# Refining a minibinder against a ParE-like toxin domain

A lone tryptophan, the only aromatic residue at the site, sits in a loop beside a helical face rich in lysine, arginine and glutamate. Next to that face lies an exposed strand edge. This surface belongs to a type II toxin-antitoxin system ParE-like toxin domain-containing protein from unclassified Candidatus Riflebacteria.

Target sequence: MNSEVVVELTKLAERDLKALWKISSEVIEHLKILRNNPEKGHPLSGSLQGARSLEFSLKGSGQYRAVYVYIIKDSNVTVFMVGPHENFYKQAQKRAGLVKDLITQAREEQAKKPQKKKRQ

Starting minibinder, 69 residues: DEEELLREVMRSFEEYLRRRRAARERGNASRVRLRLESENPKALALLIMLAVAADEEDEERERERERER

The two are predicted to dock like this:
């Protein structure tokens, strides 16, 4: 039925986790959830449409987000940013160019899904 | 056990370096990805630190070549 989803980090996401070294194990535990639940993060909009944001809280450290692209056909999640909430959208938009082909593919996969029930 | 943790990390790091070398040969070094394959988050955290250190070392060597030319 469902195949295993591979979760990968871009080089900039690796650097984000190095900068968060004190809590990186806890962040990684949240990223591992995407292996079994790749649609857990909420979809983003605008220039980031096609990407998703996984939000989580770390006790004593506050709120964090991981932005990723899930490609269903490849069973692949690529995380391209991890960090605290402040200025998150602006920073994620700057990085989106590095994964533009993945974002485009995710948009195309979303466009093929059946539409939700109409307004009522 | 620290010995098993280190073995797992070094095996994974060697795989990462192979993928990085292959990506560089295709001209796509910036597209290399680190896979989160281990069940041990401490092993993954250490692997990430090694991967970043390797990338920083390559960038420093590249800057030095440009200065010497």

All structures and effects here are computed rather than measured, with each outcome drawn from a comparison of predicted interfaces.

In the starting model, a binder loop pairs its backbone with the target's strand at Val7 and Leu9, while the binder's second helix lies across the helical face. Each round makes substitutions in the current lead, meaning the best design so far, and is judged against it.

## Round 1: L34R, P41F and E56Q

Under L34R, P41F and E56Q, predicted affinity moves sharply downward. In the starting design, the binder's Leu34 forms a backbone hydrogen bond with target Leu9 and packs against Leu9 and Glu14. Binder Pro41 rests on target Ser25 and Glu29, and binder Glu56 forms a salt bridge with target Lys18. The variant cannot be placed reliably, so its contacts are unknown and no single substitution can be blamed.

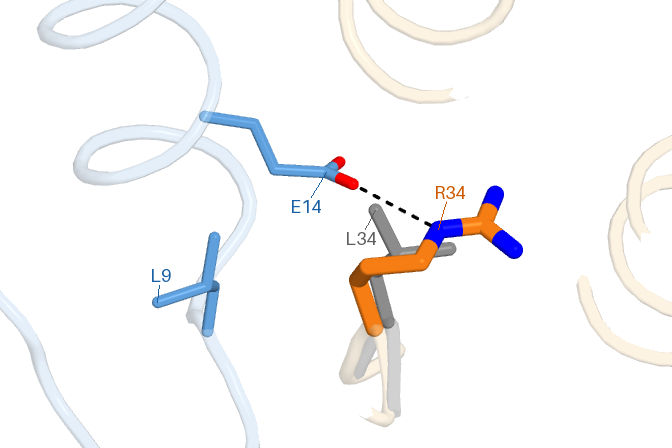
L34R near target Leu9 and Glu14, with the old side chain in gray, the new one in orange and target residues in blue. Throughout, dashed lines are the polar contacts of just the one model drawn; the description keeps to bonds found in a majority of the models.

## Round 2: Y16K, I48Y and D55E

For the Y16K, I48Y and D55E variant, computed affinity falls steeply. Binder Tyr16, in the first helix, only grazes the target. In the second helix, Ile48 packs against target Leu9, Glu14, Leu17 and Ile28, and Asp55 lies against target Lys11. Tyrosine may be too bulky for position 48, but with no dependable model of this complex, that is conjecture.

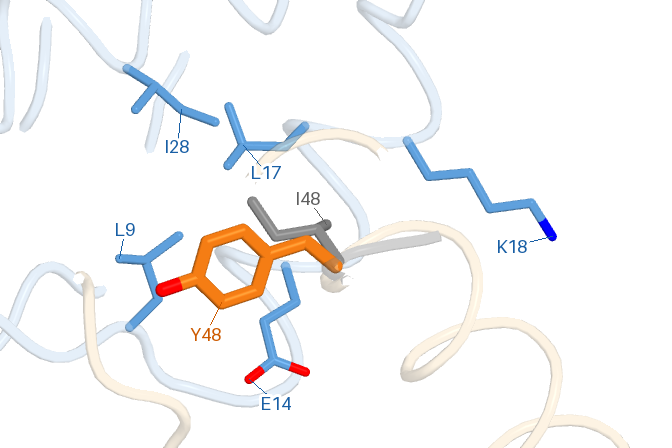
I48Y among target Leu9, Glu14, Leu17, Lys18 and Ile28.

## Round 3: L44D

Predicted binding for L44D is stronger than for the current lead. Leu44, early in the binder's second helix, packs against target Ile28. Aspartate keeps that contact and adds a salt bridge to target Lys32, which suggests that a carboxylate suits this border between nonpolar and positive surface. The binder loop loses some packing against target Val7 and Leu9, and its Ser38 switches a backbone hydrogen bond from target Arg35 to Lys32. L44D is carried forward.

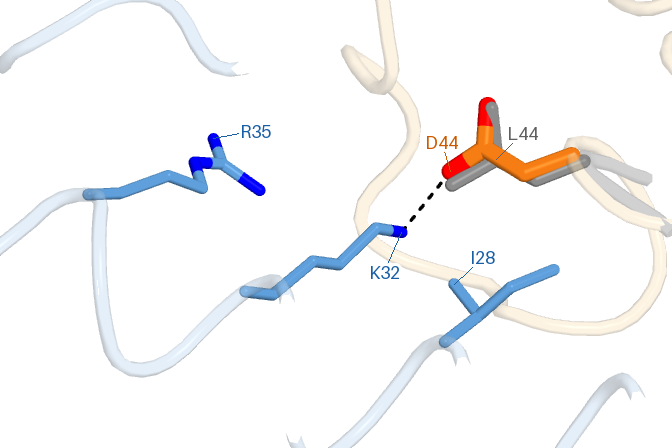
L44D beside target Ile28, Lys32 and Arg35.

## Round 4: L46I

L46I leaves the modelled stability of the complex about unchanged. Neither side chain at this second-helix position makes lasting contact with the target, which probably explains why exchanging the isomers matters so little. The lead keeps Leu46.

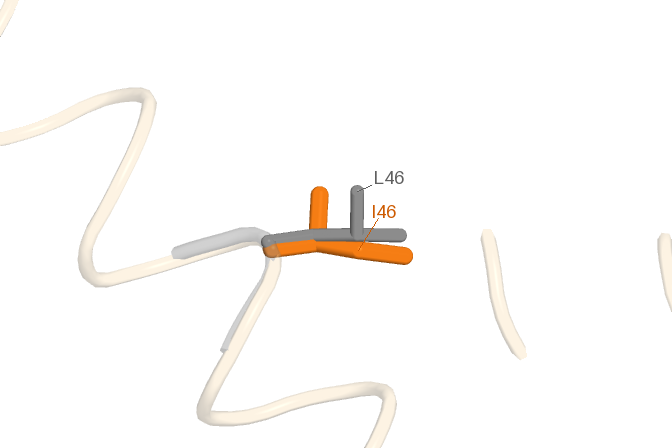
L46I, with no target residue close enough to be drawn.

## Round 5: E59W

Under E59W, predicted affinity moves downward. Glu59, farther along the binder's second helix, forms a salt bridge with target Arg15, whereas tryptophan finds no stable partner. The likely cost is the loss of a negative charge facing a positive patch. Glu59 stays.

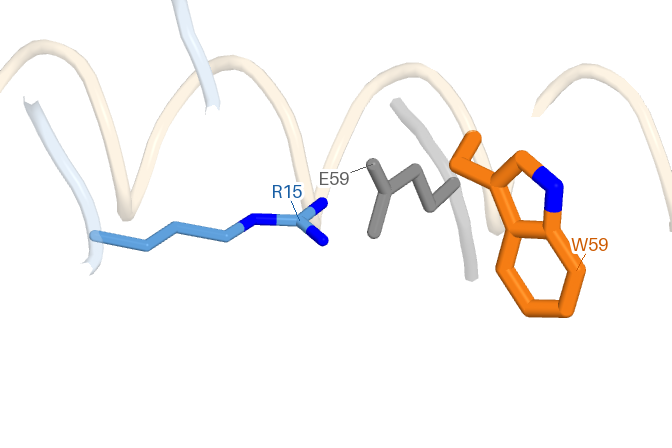
E59W near target Arg15.

## Round 6: E56L

For E56L, computed affinity stays roughly level. Leucine gives up the salt bridge between binder Glu56 and target Lys18 and only brushes target Arg15. That bridge therefore looks dispensable, perhaps because water competes well for exposed charges. Ion pairs that look alike in a model can differ in value. The lead is unchanged.

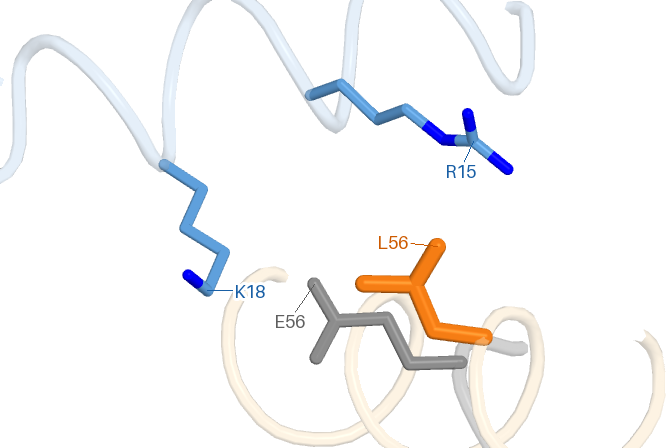
E56L near target Arg15 and Lys18.

## Round 7: L36F, E37M and K42N

Predicted binding with L36F, E37M and K42N is far weaker than for the current lead. Leu36, in the binder loop, hydrogen-bonds to the backbone of target Val7 and packs against Leu9 and Leu31. Phenylalanine keeps these contacts and also reaches target Val7, Ile28, Lys32 and Arg35. Binder position 37 remains marginal, while the new Asn42 hydrogen-bonds to target Ser25. Although binder Arg33 trades target Thr10 for Leu9, the contacts do not explain so large a decline. Touching more of the target is no guarantee of a better fit.

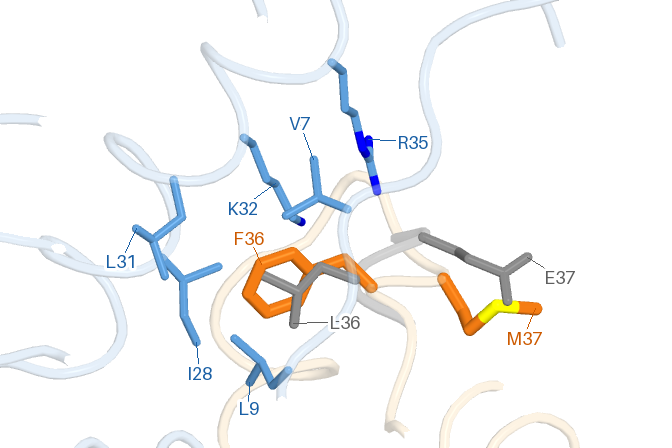
L36F and E37M with target Val7, Leu9, Ile28, Leu31, Lys32 and Arg35.

## Round 8: R33H, R35W and I48W

R33H, R35W and I48W together strongly destabilize the predicted complex. In the lead, the binder's loop arginines lie across the target's strands: Arg33 on Glu8, Thr10 and Thr78, and Arg35 on Val6 and Glu8, with a salt bridge to the latter. The variant removes both arginines and puts the largest side chain at position 48. Lost charge and crowding are each plausible, but no trustworthy arrangement emerges to distinguish them.

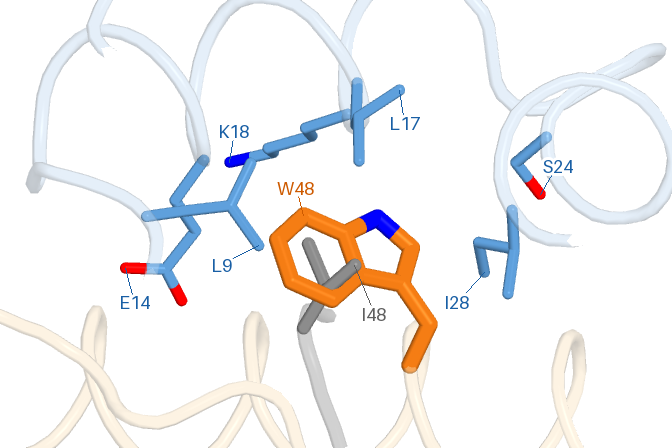
I48W among target Leu9, Glu14, Leu17, Lys18, Ser24 and Ile28.

## Round 9: I48V

Under I48V, predicted affinity moves upward. Valine, one carbon smaller than isoleucine, still packs against target Glu14 and Leu17 but no longer reaches Leu9 or Ile28. Binder Leu34 now packs on target Leu9, and binder Leu36 on target Ile28. A smaller side chain may let the helix and loop settle together, a reading consistent with the poor results for variants containing tyrosine or tryptophan here. I48V joins the lead.

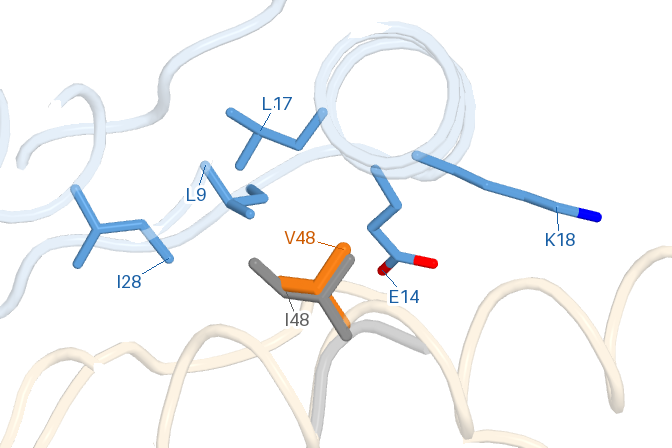
I48V among target Leu9, Glu14, Leu17, Lys18 and Ile28.

## Round 10: Y16N, N28R and E37N

For the Y16N, N28R and E37N variant, computed affinity rises. Binder position 16 loses its faint contact with target Lys11 and Glu14, loop position 28 remains out of contact, and loop position 37 still just skims target Arg35.

The effect appears indirect. Binder Arg20 gains a salt bridge to target Glu14, binder Arg33 gains a hydrogen bond to target Thr78, and binder Arg24 comes close to the like-charged target Lys11. Meanwhile, the packing gained in round 9 disappears, as does a salt bridge from binder Arg31 to target Asp101. All three substitutions are carried forward, though none can be credited individually.

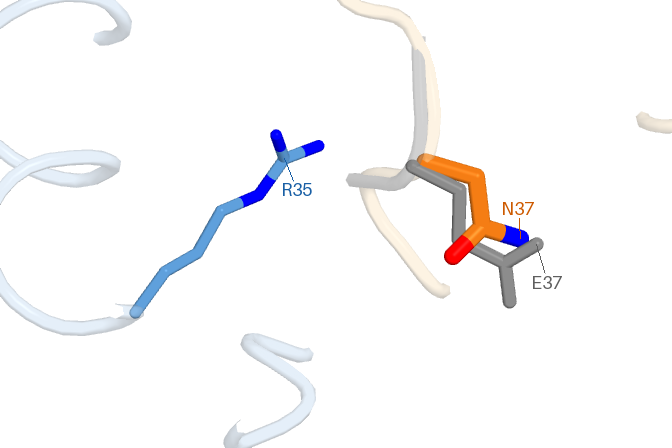
E37N near target Arg35.

## Round 11: L36Y, A45E and E56Q

Predicted binding with L36Y, A45E and E56Q is much weaker than for the current lead. Binder Leu36 packs on target Leu9 at the strand edge, and the small binder Ala45 sits against target Ser24 and Ser25. Larger, more polar side chains may fit poorly at either place, but the variant's position on the target is too uncertain to tell. Round 6 makes the loss of Glu56 a less likely cause.

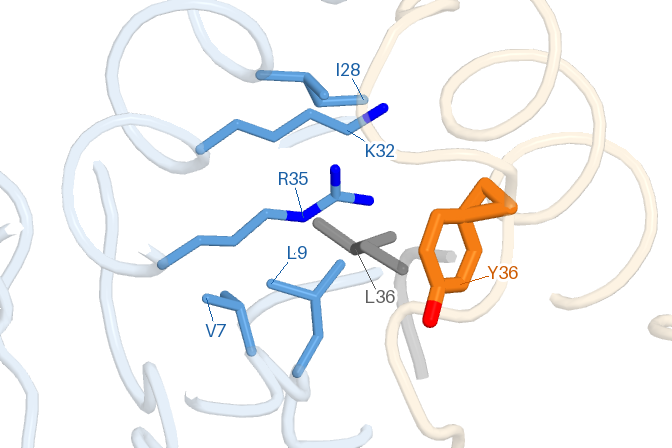
L36Y, with the variant laid onto the earlier design's pose, near target Val7, Leu9, Ile28, Lys32 and Arg35.

## Round 12: L36D, D44M and A45F

L36D, D44M and A45F greatly destabilize the modelled complex. They put a charge where binder Leu36 meets target Leu9, remove the carboxylate that pairs with target Lys32, and add a ring where alanine meets target Ser24 and Ser25. Any of these could hurt, and the prediction offers no credible binding mode from which to judge.

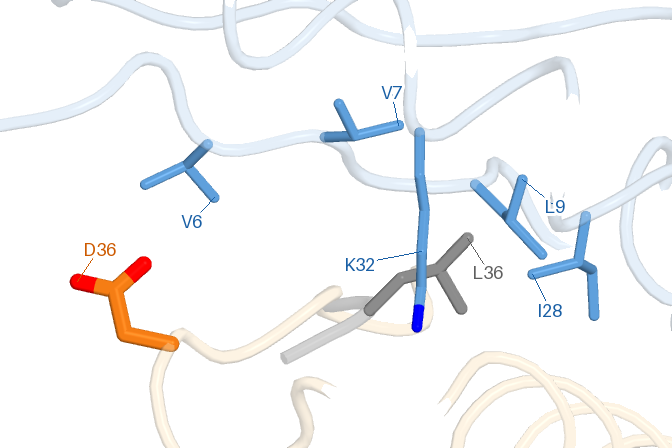
L36D, with the variant laid onto the earlier design's pose, near target Val6, Val7, Leu9, Ile28 and Lys32.

## Round 13: D55T

Under D55T, predicted affinity moves far downward. In the current lead, binder Asp55 forms salt bridges with target Lys11 and Arg15, while the neutral threonine hardly reaches either. The bridges from binder Arg20 to target Glu14 and from binder Arg33 to target Glu8 also vanish. This single substitution suggests that the charge at position 55 helps hold the wider interface in place. Asp55 stays.

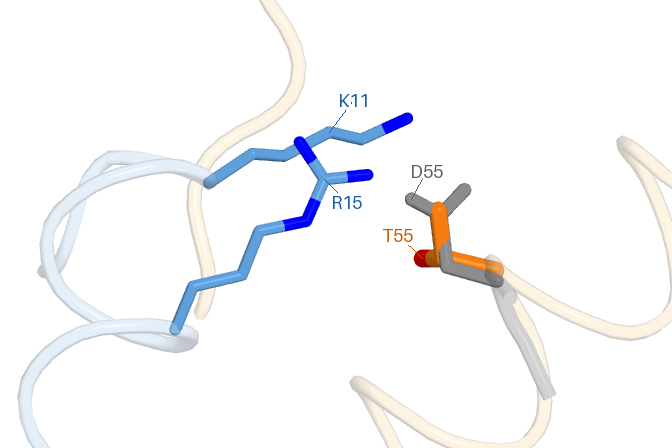
D55T near target Lys11 and Arg15.

## Round 14: R33Q

For R33Q, computed affinity falls sharply. Glutamine still lies across target Glu8, Thr10 and Thr78 and adds contact with Leu9, but it lacks arginine's salt bridge to Glu8 and hydrogen bond to Thr78. Binder Arg19 picks up target Glu8, while binder Glu59 loses its bridge to target Lys11. Packing alone apparently cannot replace the charged, hydrogen-bonding tip of Arg33, which is retained.

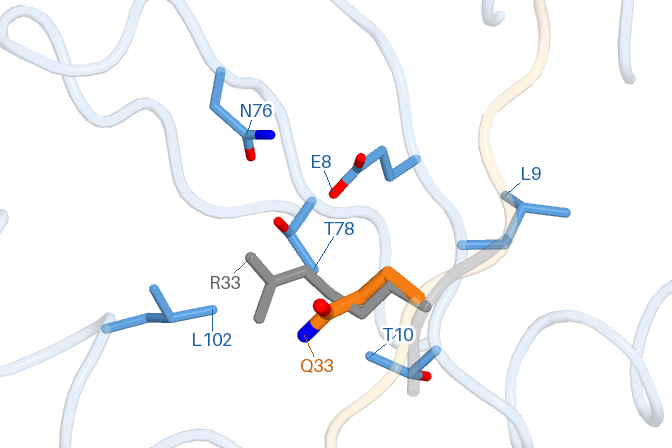
R33Q with target Glu8, Leu9, Thr10, Asn76, Thr78 and Leu102.

## Round 15: E39Y, K42S and D44E

Predicted binding with E39Y, K42S and D44E is far below that of the current lead. Glu39, in the binder loop, forms a salt bridge with target Arg35, which tyrosine forfeits for a glancing contact with target Lys32. Binder position 42 remains peripheral, and Glu44 preserves the packing on target Ile28 and the bridge to Lys32. The lost Glu39 bridge is a reasonable suspect, but the longer acid at position 44 could also contribute, as binder Ala45 slips off target Ser24.

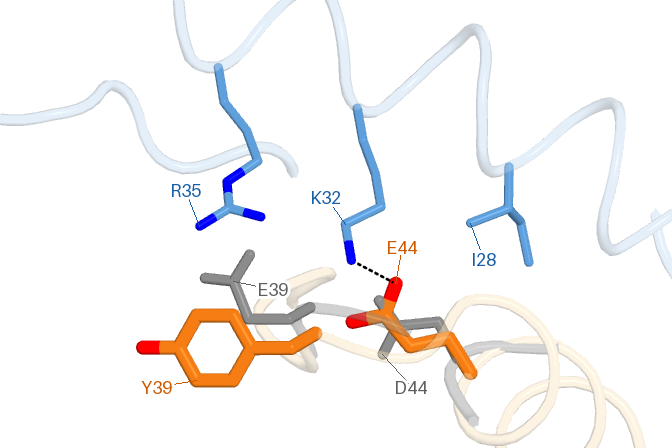
D44E and E39Y near target Ile28, Lys32 and Arg35.

## Round 16: R24Y

R24Y markedly destabilizes the predicted complex. Arg24, in the binder's first helix, sits near target Lys11, so removing its charge might seem helpful. Tyrosine, however, makes no lasting target contact. Binder Arg20 loses its bridge to target Glu14, and binder Arg33 loses its polar links to target Glu8 and Thr78. Arg24 may support the arrangement indirectly, though its own contacts do not show how. It stays in the lead.

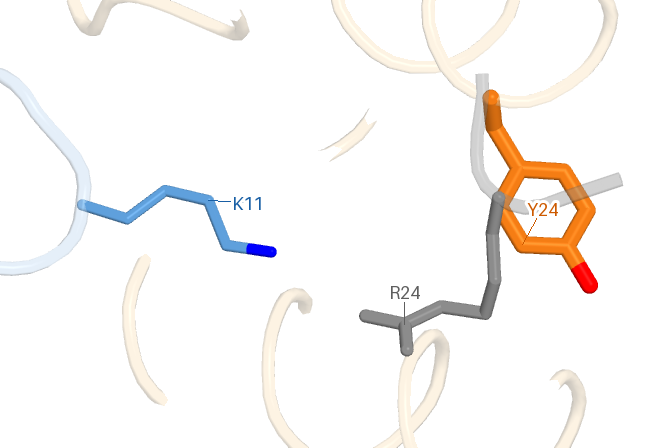
R24Y near target Lys11.

## Round 17: E59P

Under E59P, predicted affinity moves steeply downward. Binder Glu59 bridges target Lys11 and Arg15 in the current lead, and proline engages neither. Binder Arg20 and Arg33 also lose their bridges to target Glu14 and Glu8. As with tryptophan in round 5, the missing carboxylate is a likely cause, and proline may also distort the helix. Glu59 is kept.

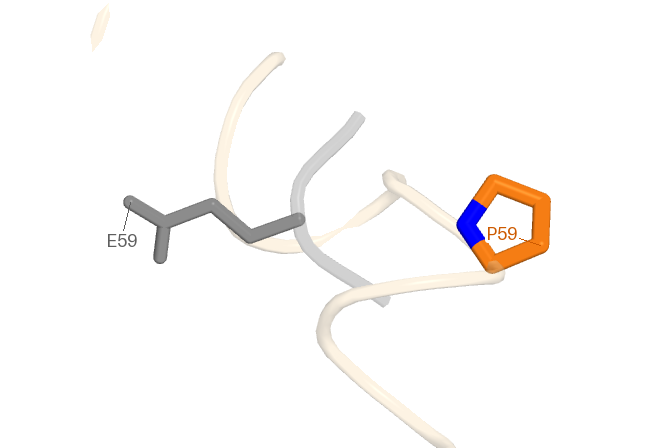
E59P, with the old binder laid onto the new pose and no target residue close enough to be drawn.

## What this target wants from a binder

The best design is the lead from round 10, carrying Y16N, N28R, E37N, L44D and I48V. Its interface is modelled with confidence, and its predicted binding is far stronger than that of the starting design.

Final sequence: DEEELLREVMRSFEENLRRRRAARERGRASRVRLRLNSENPKADALLVMLAVAADEEDEERERERERER

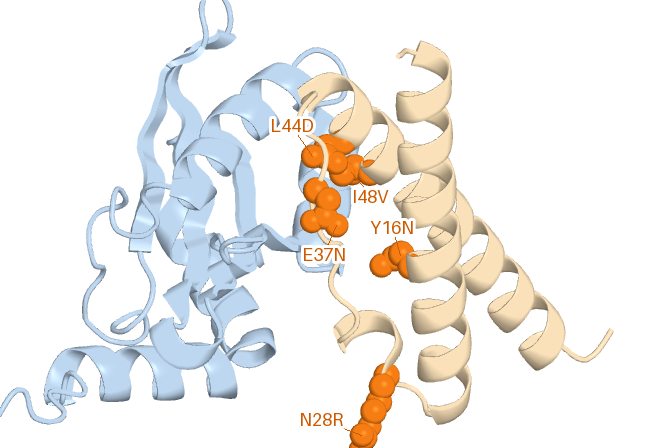
The whole final complex, with the target in pale blue, the binder in pale orange and the side chains that differ from the start as orange spheres.

Along the binder's second helix, the predictions favor acidic side chains facing the target's positive charges: Asp44 opposite Lys32, and Asp55 and Glu59 opposite Lys11 and Arg15. Glu56 appears more negotiable. At binder position 48, they favor a compact, nonpolar valine against target Glu14 and Leu17. Binder Pro41, Ala45, Met49 and Val52 complete the packing, with Met49 reaching target Trp21, although none is tested alone.

In the binder loop, the favored model pairs the backbones of Leu34 and Leu36 with target Leu9 and Val7. It places Arg33 and Arg35 against target Glu8, with the clearest evidence for Arg33, and Glu39 against target Arg35. In the binder's first helix, it pairs Arg20 with target Glu14 and keeps Arg24 despite the neighboring like charge.

The predictions argue against removing the charge at binder positions 24, 33, 55 or 59. They also discourage aromatic bulk at positions 36, 45 and 48, though that evidence comes only from combined substitutions. Overall, they favor well-placed charges around modestly sized nonpolar side chains.